The starting design is a 67-residue minibinder directed at the hydrogenase maturation protease of Clostridium tarantellae.

Target sequence: MEALIMIKVFGMGDFSLGDDSIGARTIEYLKDEIENLSQTVKVIIGSREEKNYFEEINKDDFIIIVDSGSFGKKIGGITNISLVQCDNLINGNYNLEKESFINVLRKDYRHIKGVLIAIEVMNIQKQAHLSIEIQKCFDKICKRVLDIIKYLVKISS

Starting design: MSVKAIKNAIVIQDDETDGAFEYLMKLLEKKGVDPSKWAEGDLSELSPEELEEIVEELKKFIEEKKQ

The two are predicted to dock like this:
Amino acid sequence: MEALIMIKVFGMGDFSLGDDSIGARTIEYLKDEIENLSQTVKVIIGSREEKNYFEEINKDDFIIIVDSGSFGKKIGGITNISLVQCDNLINGNYNLEKESFINVLRKDYRHIKGVLIAIEVMNIQKQAHLSIEIQKCFDKICKRVLDIIKYLVKISS
Amino acid sequence: MSVKAIKNAIVIQDDETDGAFEYLMKLLEKKGVDPSKWAEGDLSELSPEELEEIVEELKKFIEEKKQ
């Protein structure tokens, strides 16, 4: 019996840490639209500290990770990069050592293909809401993220 | 810099530009490269000159959209 090949969209972040939650909040907002793209698309909202979501990943899955990032861009800016090329960020111009989910994927699941969609934030603070800066561009972030995901789903099918 | 090439890959960093990702995919298709190769992190079919051409076209697109 063959496993179904899936596209899994992870919205990552901690809802208690302000803009750290932008990935999770974006994907939570978009969940129904994303899952309606195809029966093979599943959304997972993940905490950085939970380990059970690695059990959701099968070897042939295509993984889309939406998370916060710090690449020196304008707040709300988006960086798109393949998971394979995240190795160059760790060893090169960008430091992703603090991104434990991606580090585990690249260390223990090297054959998994996918894309990181990183949303630029500046400071992570203990608060239950997004910063004013991010709130001002949240709708635009969601539109841009949804458009990217739609395209990735189309070419990965 | 909003766009750069890293060892047969292109990283897209845009601040507010709608359509930059889709435009990159169109440029890849124009060069005969399946867009899925970008998602796999493998643009090795393109020469360094072709990669530079794509990066420059993306920079122009992003700069024009900021206007």

The binder's second strand runs alongside a target strand, with I12 and D14 making backbone hydrogen bonds to target N80 and I78. From its first helix, F21 rests against target I148, Y151 and L152. From its second, W38 lies against target N80, I81 and V115. The acidic stretch from D14 to E16 faces the target's basic K74, K140 and R144.

All structures and outcomes here are computed predictions, and none has been confirmed by experiment. Each mutant carries swaps in the binder and is compared with the template, the best design so far.

The first mutant swaps A to K at position 9 and E to I at position 16, and computed binding goes down. In the template, A9 sits against target Q85, while E16 forms a salt bridge with target K74. The mutant cannot be placed reliably, so crowding by lysine and loss of the charge pair are only possible explanations.

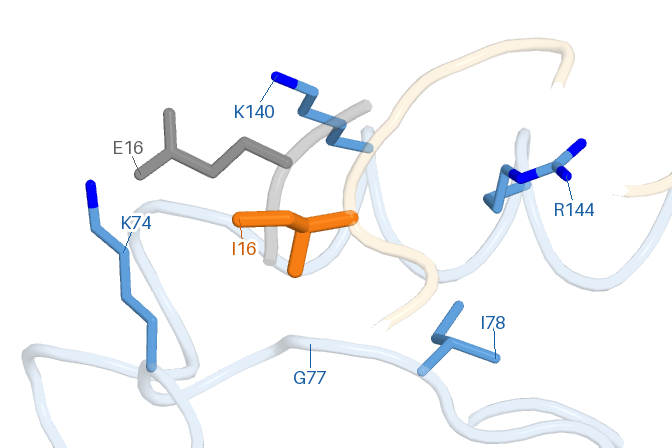
E to I at position 16 near target K74, K140 and R144, with the old side chain in gray, the new in orange and target residues in blue. The close-ups each come from a single predicted structure, whose polar contacts are dashed; the text counts only contacts that most of the models share.

Swapping E to D at position 16 and W to V at position 38 gives a large predicted loss, with no dependable bound structure. Aspartate keeps the charge facing target K74 but shortens its reach. Valine is much smaller than tryptophan and probably cannot cover the surface formed by target N80, I81 and V115.

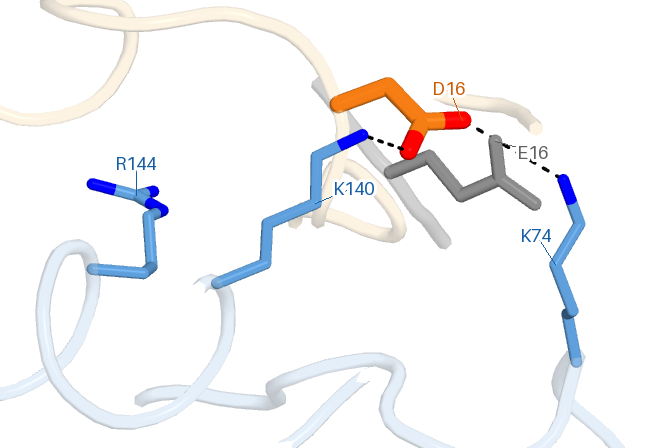
E to D at position 16, beside target K74, K140 and R144.

With A to G at position 9 and D to E at position 14, computed binding goes up sharply, and this mutant becomes the template. G9 only grazes target Q85, and binder I6 shifts its contact from target N88 to Q85. E14 retains the backbone bond to target I78 and the salt bridge to R144. Binder E22 also pairs with R144 and no longer sits close to the like charge of target D147, although binder D15 loses its backbone bond to R144. Better charge matching plausibly contributes, but neither swap can be credited alone.

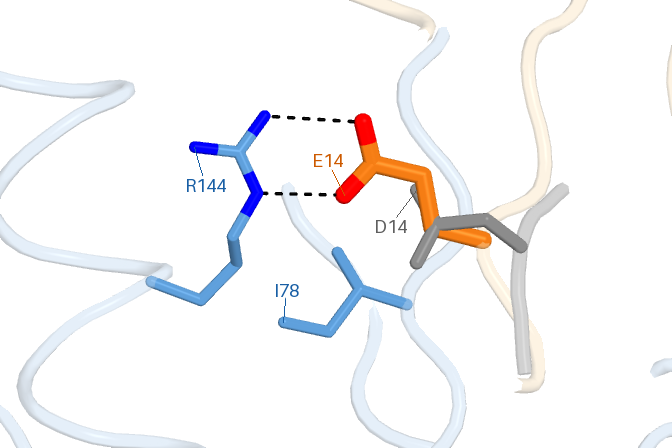
D to E at position 14, with target I78 and R144.

Next, I to L at position 12 with Q to E at position 13 is predicted to be deleterious. L12 keeps the backbone bond to target N80. Q13 lay against target K73 and T79 and hydrogen-bonded to both, whereas E13 forms a salt bridge with K73 and leaves T79. Binder E14 also loses its bridge to target R144, so the new charge pair seems not to repay what it displaces.

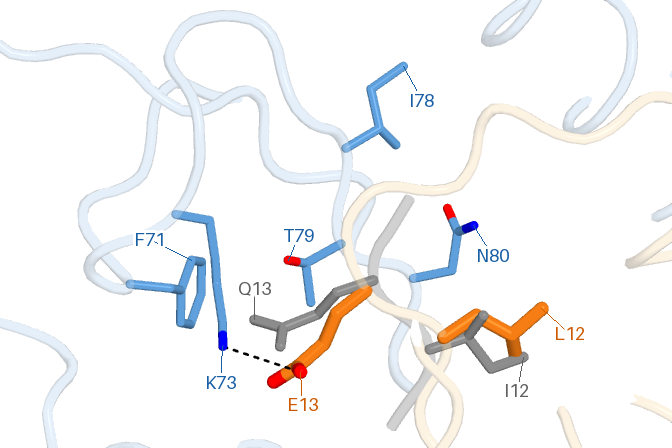
Q to E at position 13 and I to L at position 12, near target K73, T79 and N80.

A mutant with I to A at position 6 and W to I at position 38 shows a large predicted loss. Its placement is uncertain, but both swaps shrink interface residues: I6 met target Q85, and W38 covered target I81 and V115. Valine and isoleucine at position 38 have now both accompanied large losses, suggesting that hydrophobicity without the broad ring is insufficient.

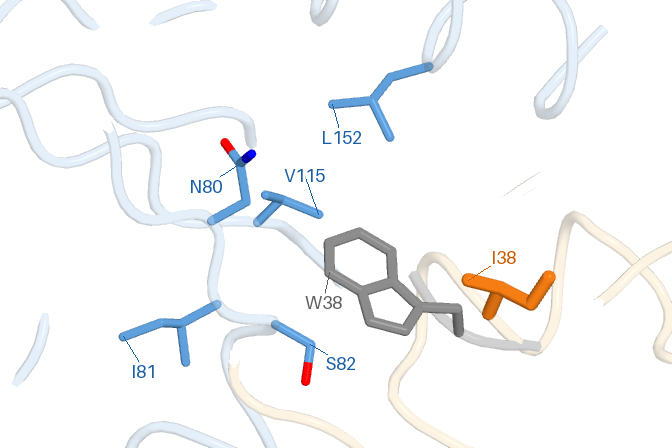
W to I at position 38, facing target N80, I81 and V115.

In the loop after the second strand, E to D at position 16 and T to G at position 17 yield a predicted gain, and both enter the template. D16 gives up the salt bridge to target K74 and has no stable partner. T17 had none either, and G17 merely brushes target R144. The contacts do not explain the gain; perhaps aspartate and glycine suit the turn. The result does point to valine 38 as the likelier problem in the earlier mutant carrying D16.

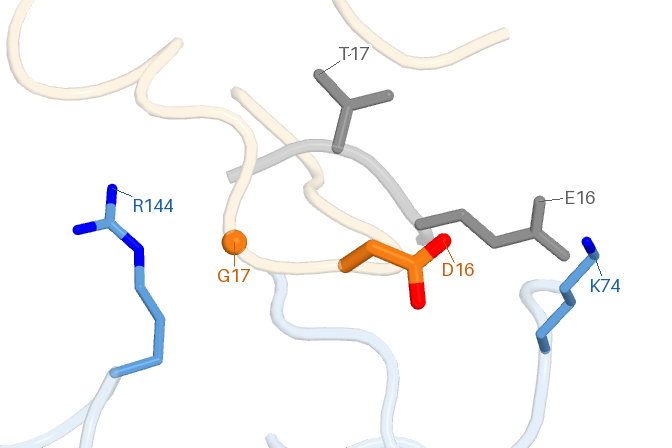
E to D at position 16 and T to G at position 17, near target K74 and R144.

Combining G to T at position 17, F to Q at position 21 and G to Q at position 41 sends computed binding far down, leaving no trustworthy complex. Polar glutamine is probably a poor substitute for a phenyl ring against target I148, Y151 and L152. The swaps also remove loop glycines, including G41, whose backbone bonded to target Q85.

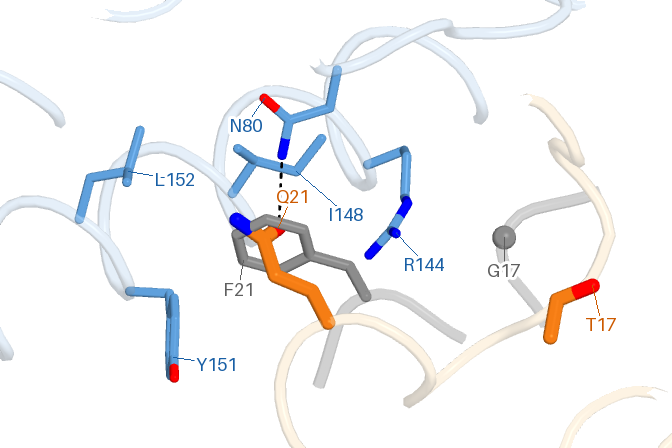
F to Q at position 21 and G to T at position 17, with target R144, I148, Y151 and L152.

Swapping Q to N at position 13 and D to G at position 15 produces a predicted loss. The shorter N13 still hydrogen-bonds to target T79 but no longer nestles against it. D15 leaned on target K74, while G15 only skims G77 and I78. Binder D16 picks up target K74 and K140, apparently without making up the difference.

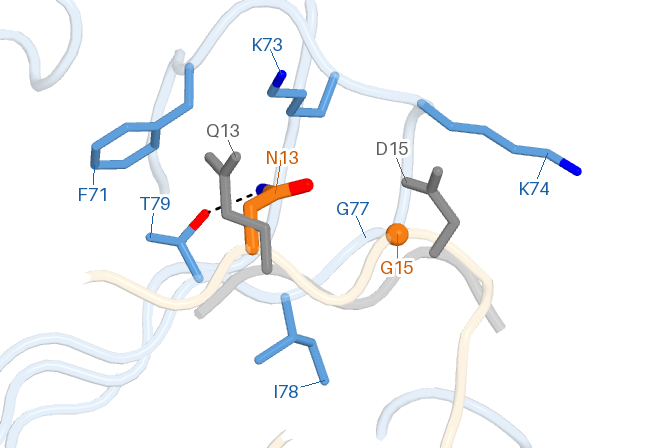
Q to N at position 13 and D to G at position 15, near target K73, K74, I78 and T79.

The pairing of I to N at position 12 with A to E at position 20 is predicted to be strongly deleterious, and the binder's position becomes uncertain. I12 bonded to target N80 through its backbone, which asparagine could also do, but asparagine favors strands less. A20 had no lasting target contact, so a charge there might act by disturbing the binder's own fold.

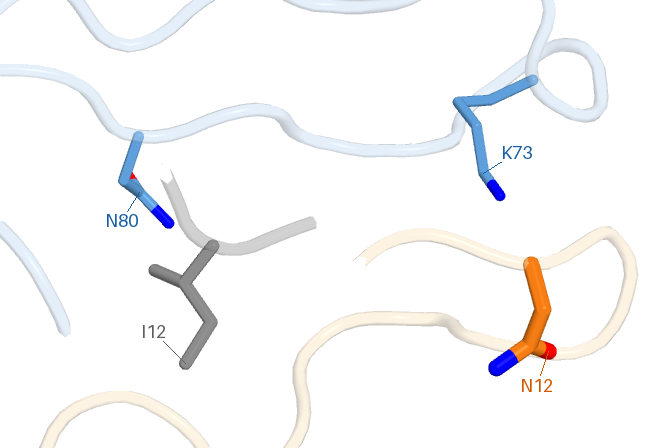
I to N at position 12, laid onto the template's pose beside target K73 and N80.

In the first helix, F to M at position 21 and E to K at position 22 bring a large predicted loss. M21 keeps target N80 but loses I148, Y151 and L152. K22 lies against target Y151 and cannot replace the salt bridge to R144. Binder P35 and W38 also lose contact with target I155 and I81, respectively, which suggests that the loosening spreads to the second helix.

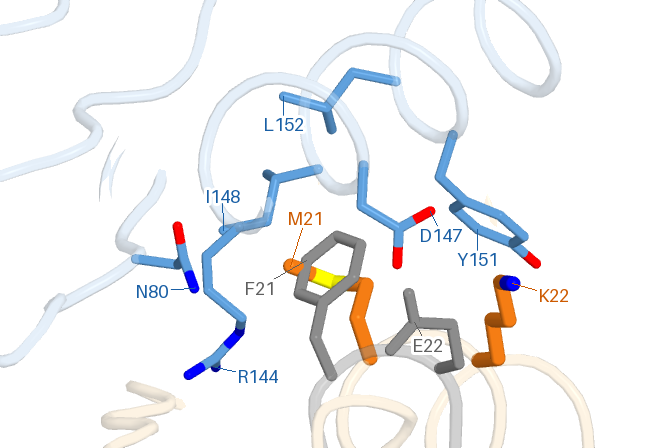
F to M at position 21 and E to K at position 22, with target N80, R144, I148, Y151 and L152.

With E to I at position 22, E to F at position 29 and A to H at position 39, computed binding drops steeply. No reliable arrangement emerges, so only the old contacts offer clues. Isoleucine cannot pair with target R144, and histidine may be too bulky where A39 met target F62. E29 was only at the fringe of target Y151.

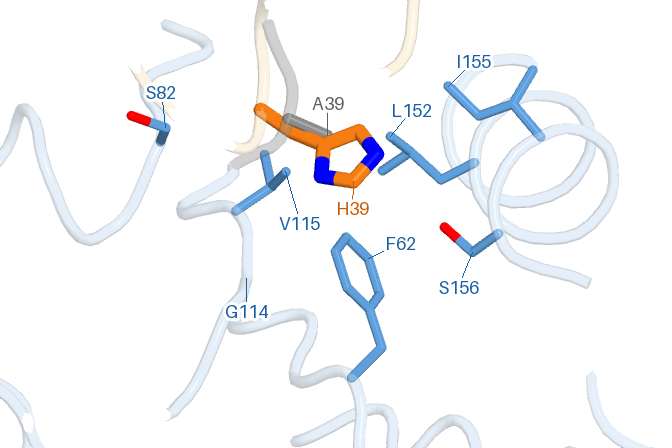
A to H at position 39, among target F62, V115, L152 and I155.

Another mutant carries I to V at position 10, E to L at position 29 and P to N at position 35, and the predicted loss is large. Position 10 stays in faint contact with target N80, and L29 loses a marginal contact with Y151. N35 keeps proline's contact with target I155 and adds a hydrogen bond to Y151. These small changes do not account for the result, though proline may help shape the second helix.

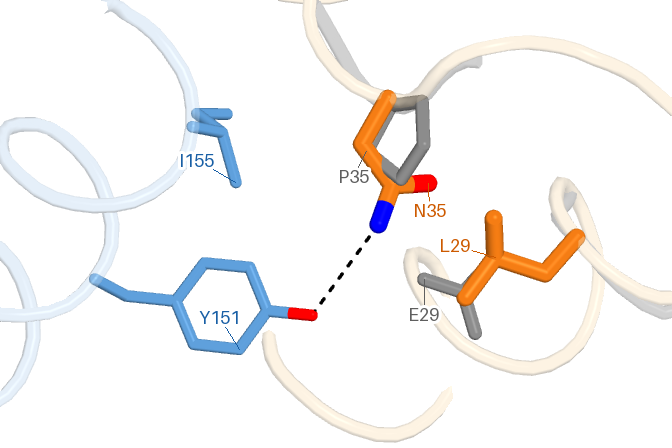
P to N at position 35 and E to L at position 29, beside target Y151 and I155.

Swapping E to D at position 14 and G to V at position 17 lowers computed binding. D14 keeps its links to target I78 and R144 and engages I78 more closely, while V17, like glycine, scarcely reaches R144. Binder D16 now pairs with R144, but E22 no longer does, and D15 leaves target K74. As in the starting design, D14 coincides with a missing E22 bridge, hinting that glutamate at position 14 helps organize these charges.

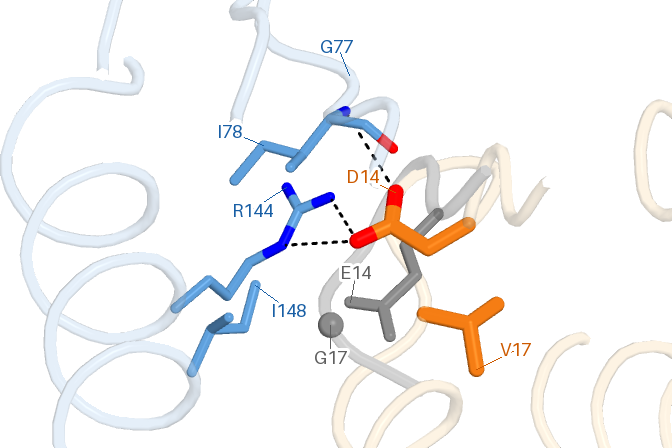
E to D at position 14 and G to V at position 17, near target I78 and R144.

Together, I to L at position 6, E to K at position 29 and L to I at position 58 are predicted to be beneficial, and all three join the template. L6 reaches both Q85 and N88 on a target helix, where I6 reached only Q85. K29 remains at the edge of target Y151, and position 58 stays off the interface. The wider contact of L6 is the visible change, though the other swaps may contribute through the fold.

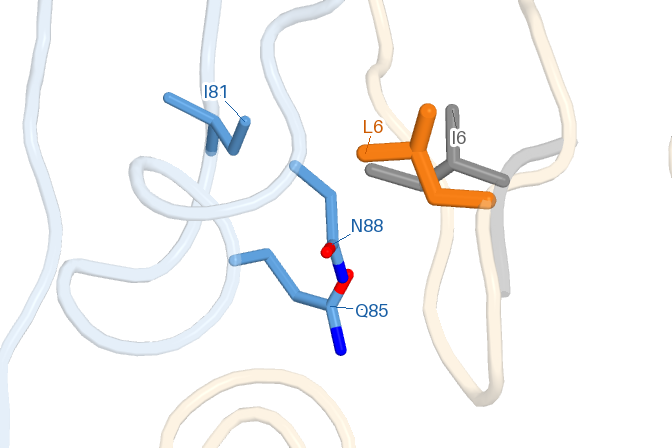
I to L at position 6, with target I81, Q85 and N88.

For I to R at position 12 with E to R at position 22, the result is a large predicted loss and an unreliable placement. I12 lay against target N80 within the strand pairing, and E22 bridged to target R144. Arginine at position 22 would be expected to repel that partner, and added positive charge probably suits this basic surface poorly.

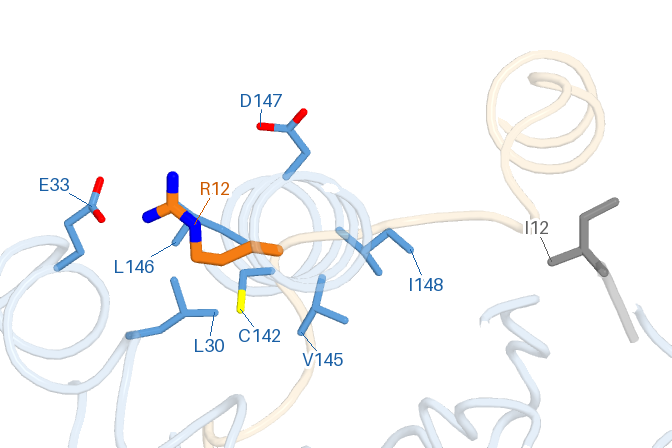
I to R at position 12, laid onto the template's pose, with target L30, E33, D147 and I148 among the residues drawn.

Swapping G to N at position 9, Q to L at position 13 and P to W at position 35 is predicted to be strongly deleterious. N9 gains a hydrogen bond to target S82, and W35 spreads from target I155 onto F62, L152 and S156. However, L13 holds target T79 only through a backbone bond, binder S2 loses target K73, and binder L6 and N8 lose Q85. New contacts can apparently cost more than they bring when they unsettle existing ones.

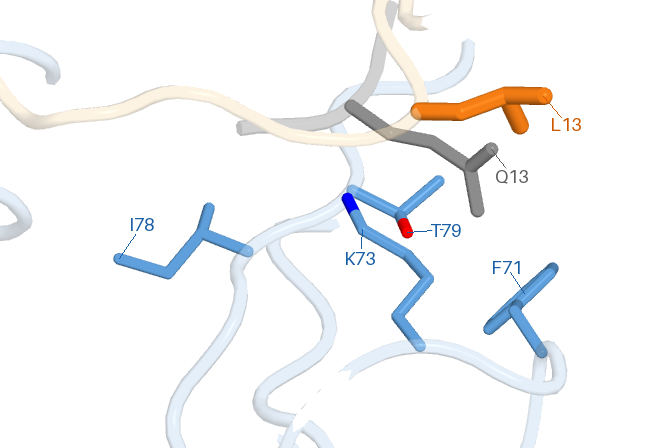
Q to L at position 13, beside target F71, K73, I78 and T79.

With S to V at position 2 and G to P at position 9, computed binding goes far down. Valine lacks the hydroxyl of serine, and the hydrogen bond to target K73 disappears. P9 makes only glancing contact with target Q85 and N88, while binder N8 and G41 lose their backbone bonds to Q85 and I12 no longer rests against target N80. Proline's rigid backbone may distort the start of the strand.

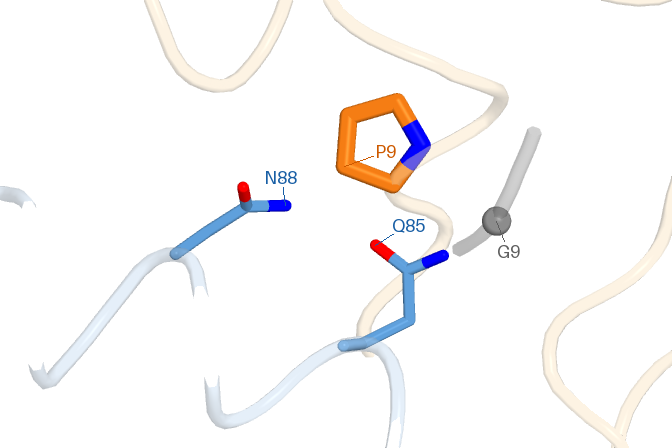
G to P at position 9, near target Q85 and N88.

The best design overall is the template carrying L6, G9, E14, D16, G17, K29 and I58. It shows a large predicted gain over the start, and its interface is modelled with confidence.

Final design: MSVKALKNGIVIQEDDGDGAFEYLMKLLKKKGVDPSKWAEGDLSELSPEELEEIVEEIKKFIEEKKQ

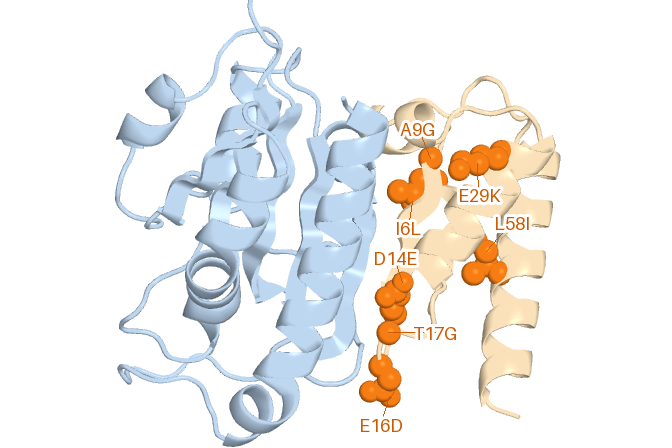
The final complex, with the target in pale blue, the binder in pale orange and side chains that differ from the start as orange spheres.

Against this target, the predictions favor a binder that pairs its backbone with target I78 and N80, using a strand-forming isoleucine at position 12 and a glutamine at 13 that reaches target K73 and T79. They favor large aromatic side chains nearby: F21 against target I148, Y151 and L152, and W38 against I81 and V115. Compact P35 and A39 complete that surface at target I155 and F62.

They also favor acids opposite the target's basic residues, with E14 and E22 sharing R144 and, in the final model, D15 pairing with K73 and D16 with K74 and K140. Leucine at position 6 and the backbones of positions 7, 8 and 41 hold target Q85, and glycine appears to suit positions 9 and 17. Because the swaps came in groups, each preference is an inference. Taken together, the predictions argue against shrinking the aromatic residues, removing the negative charge at position 22, replacing the glycines, or adding bulk that displaces established hydrogen bonds.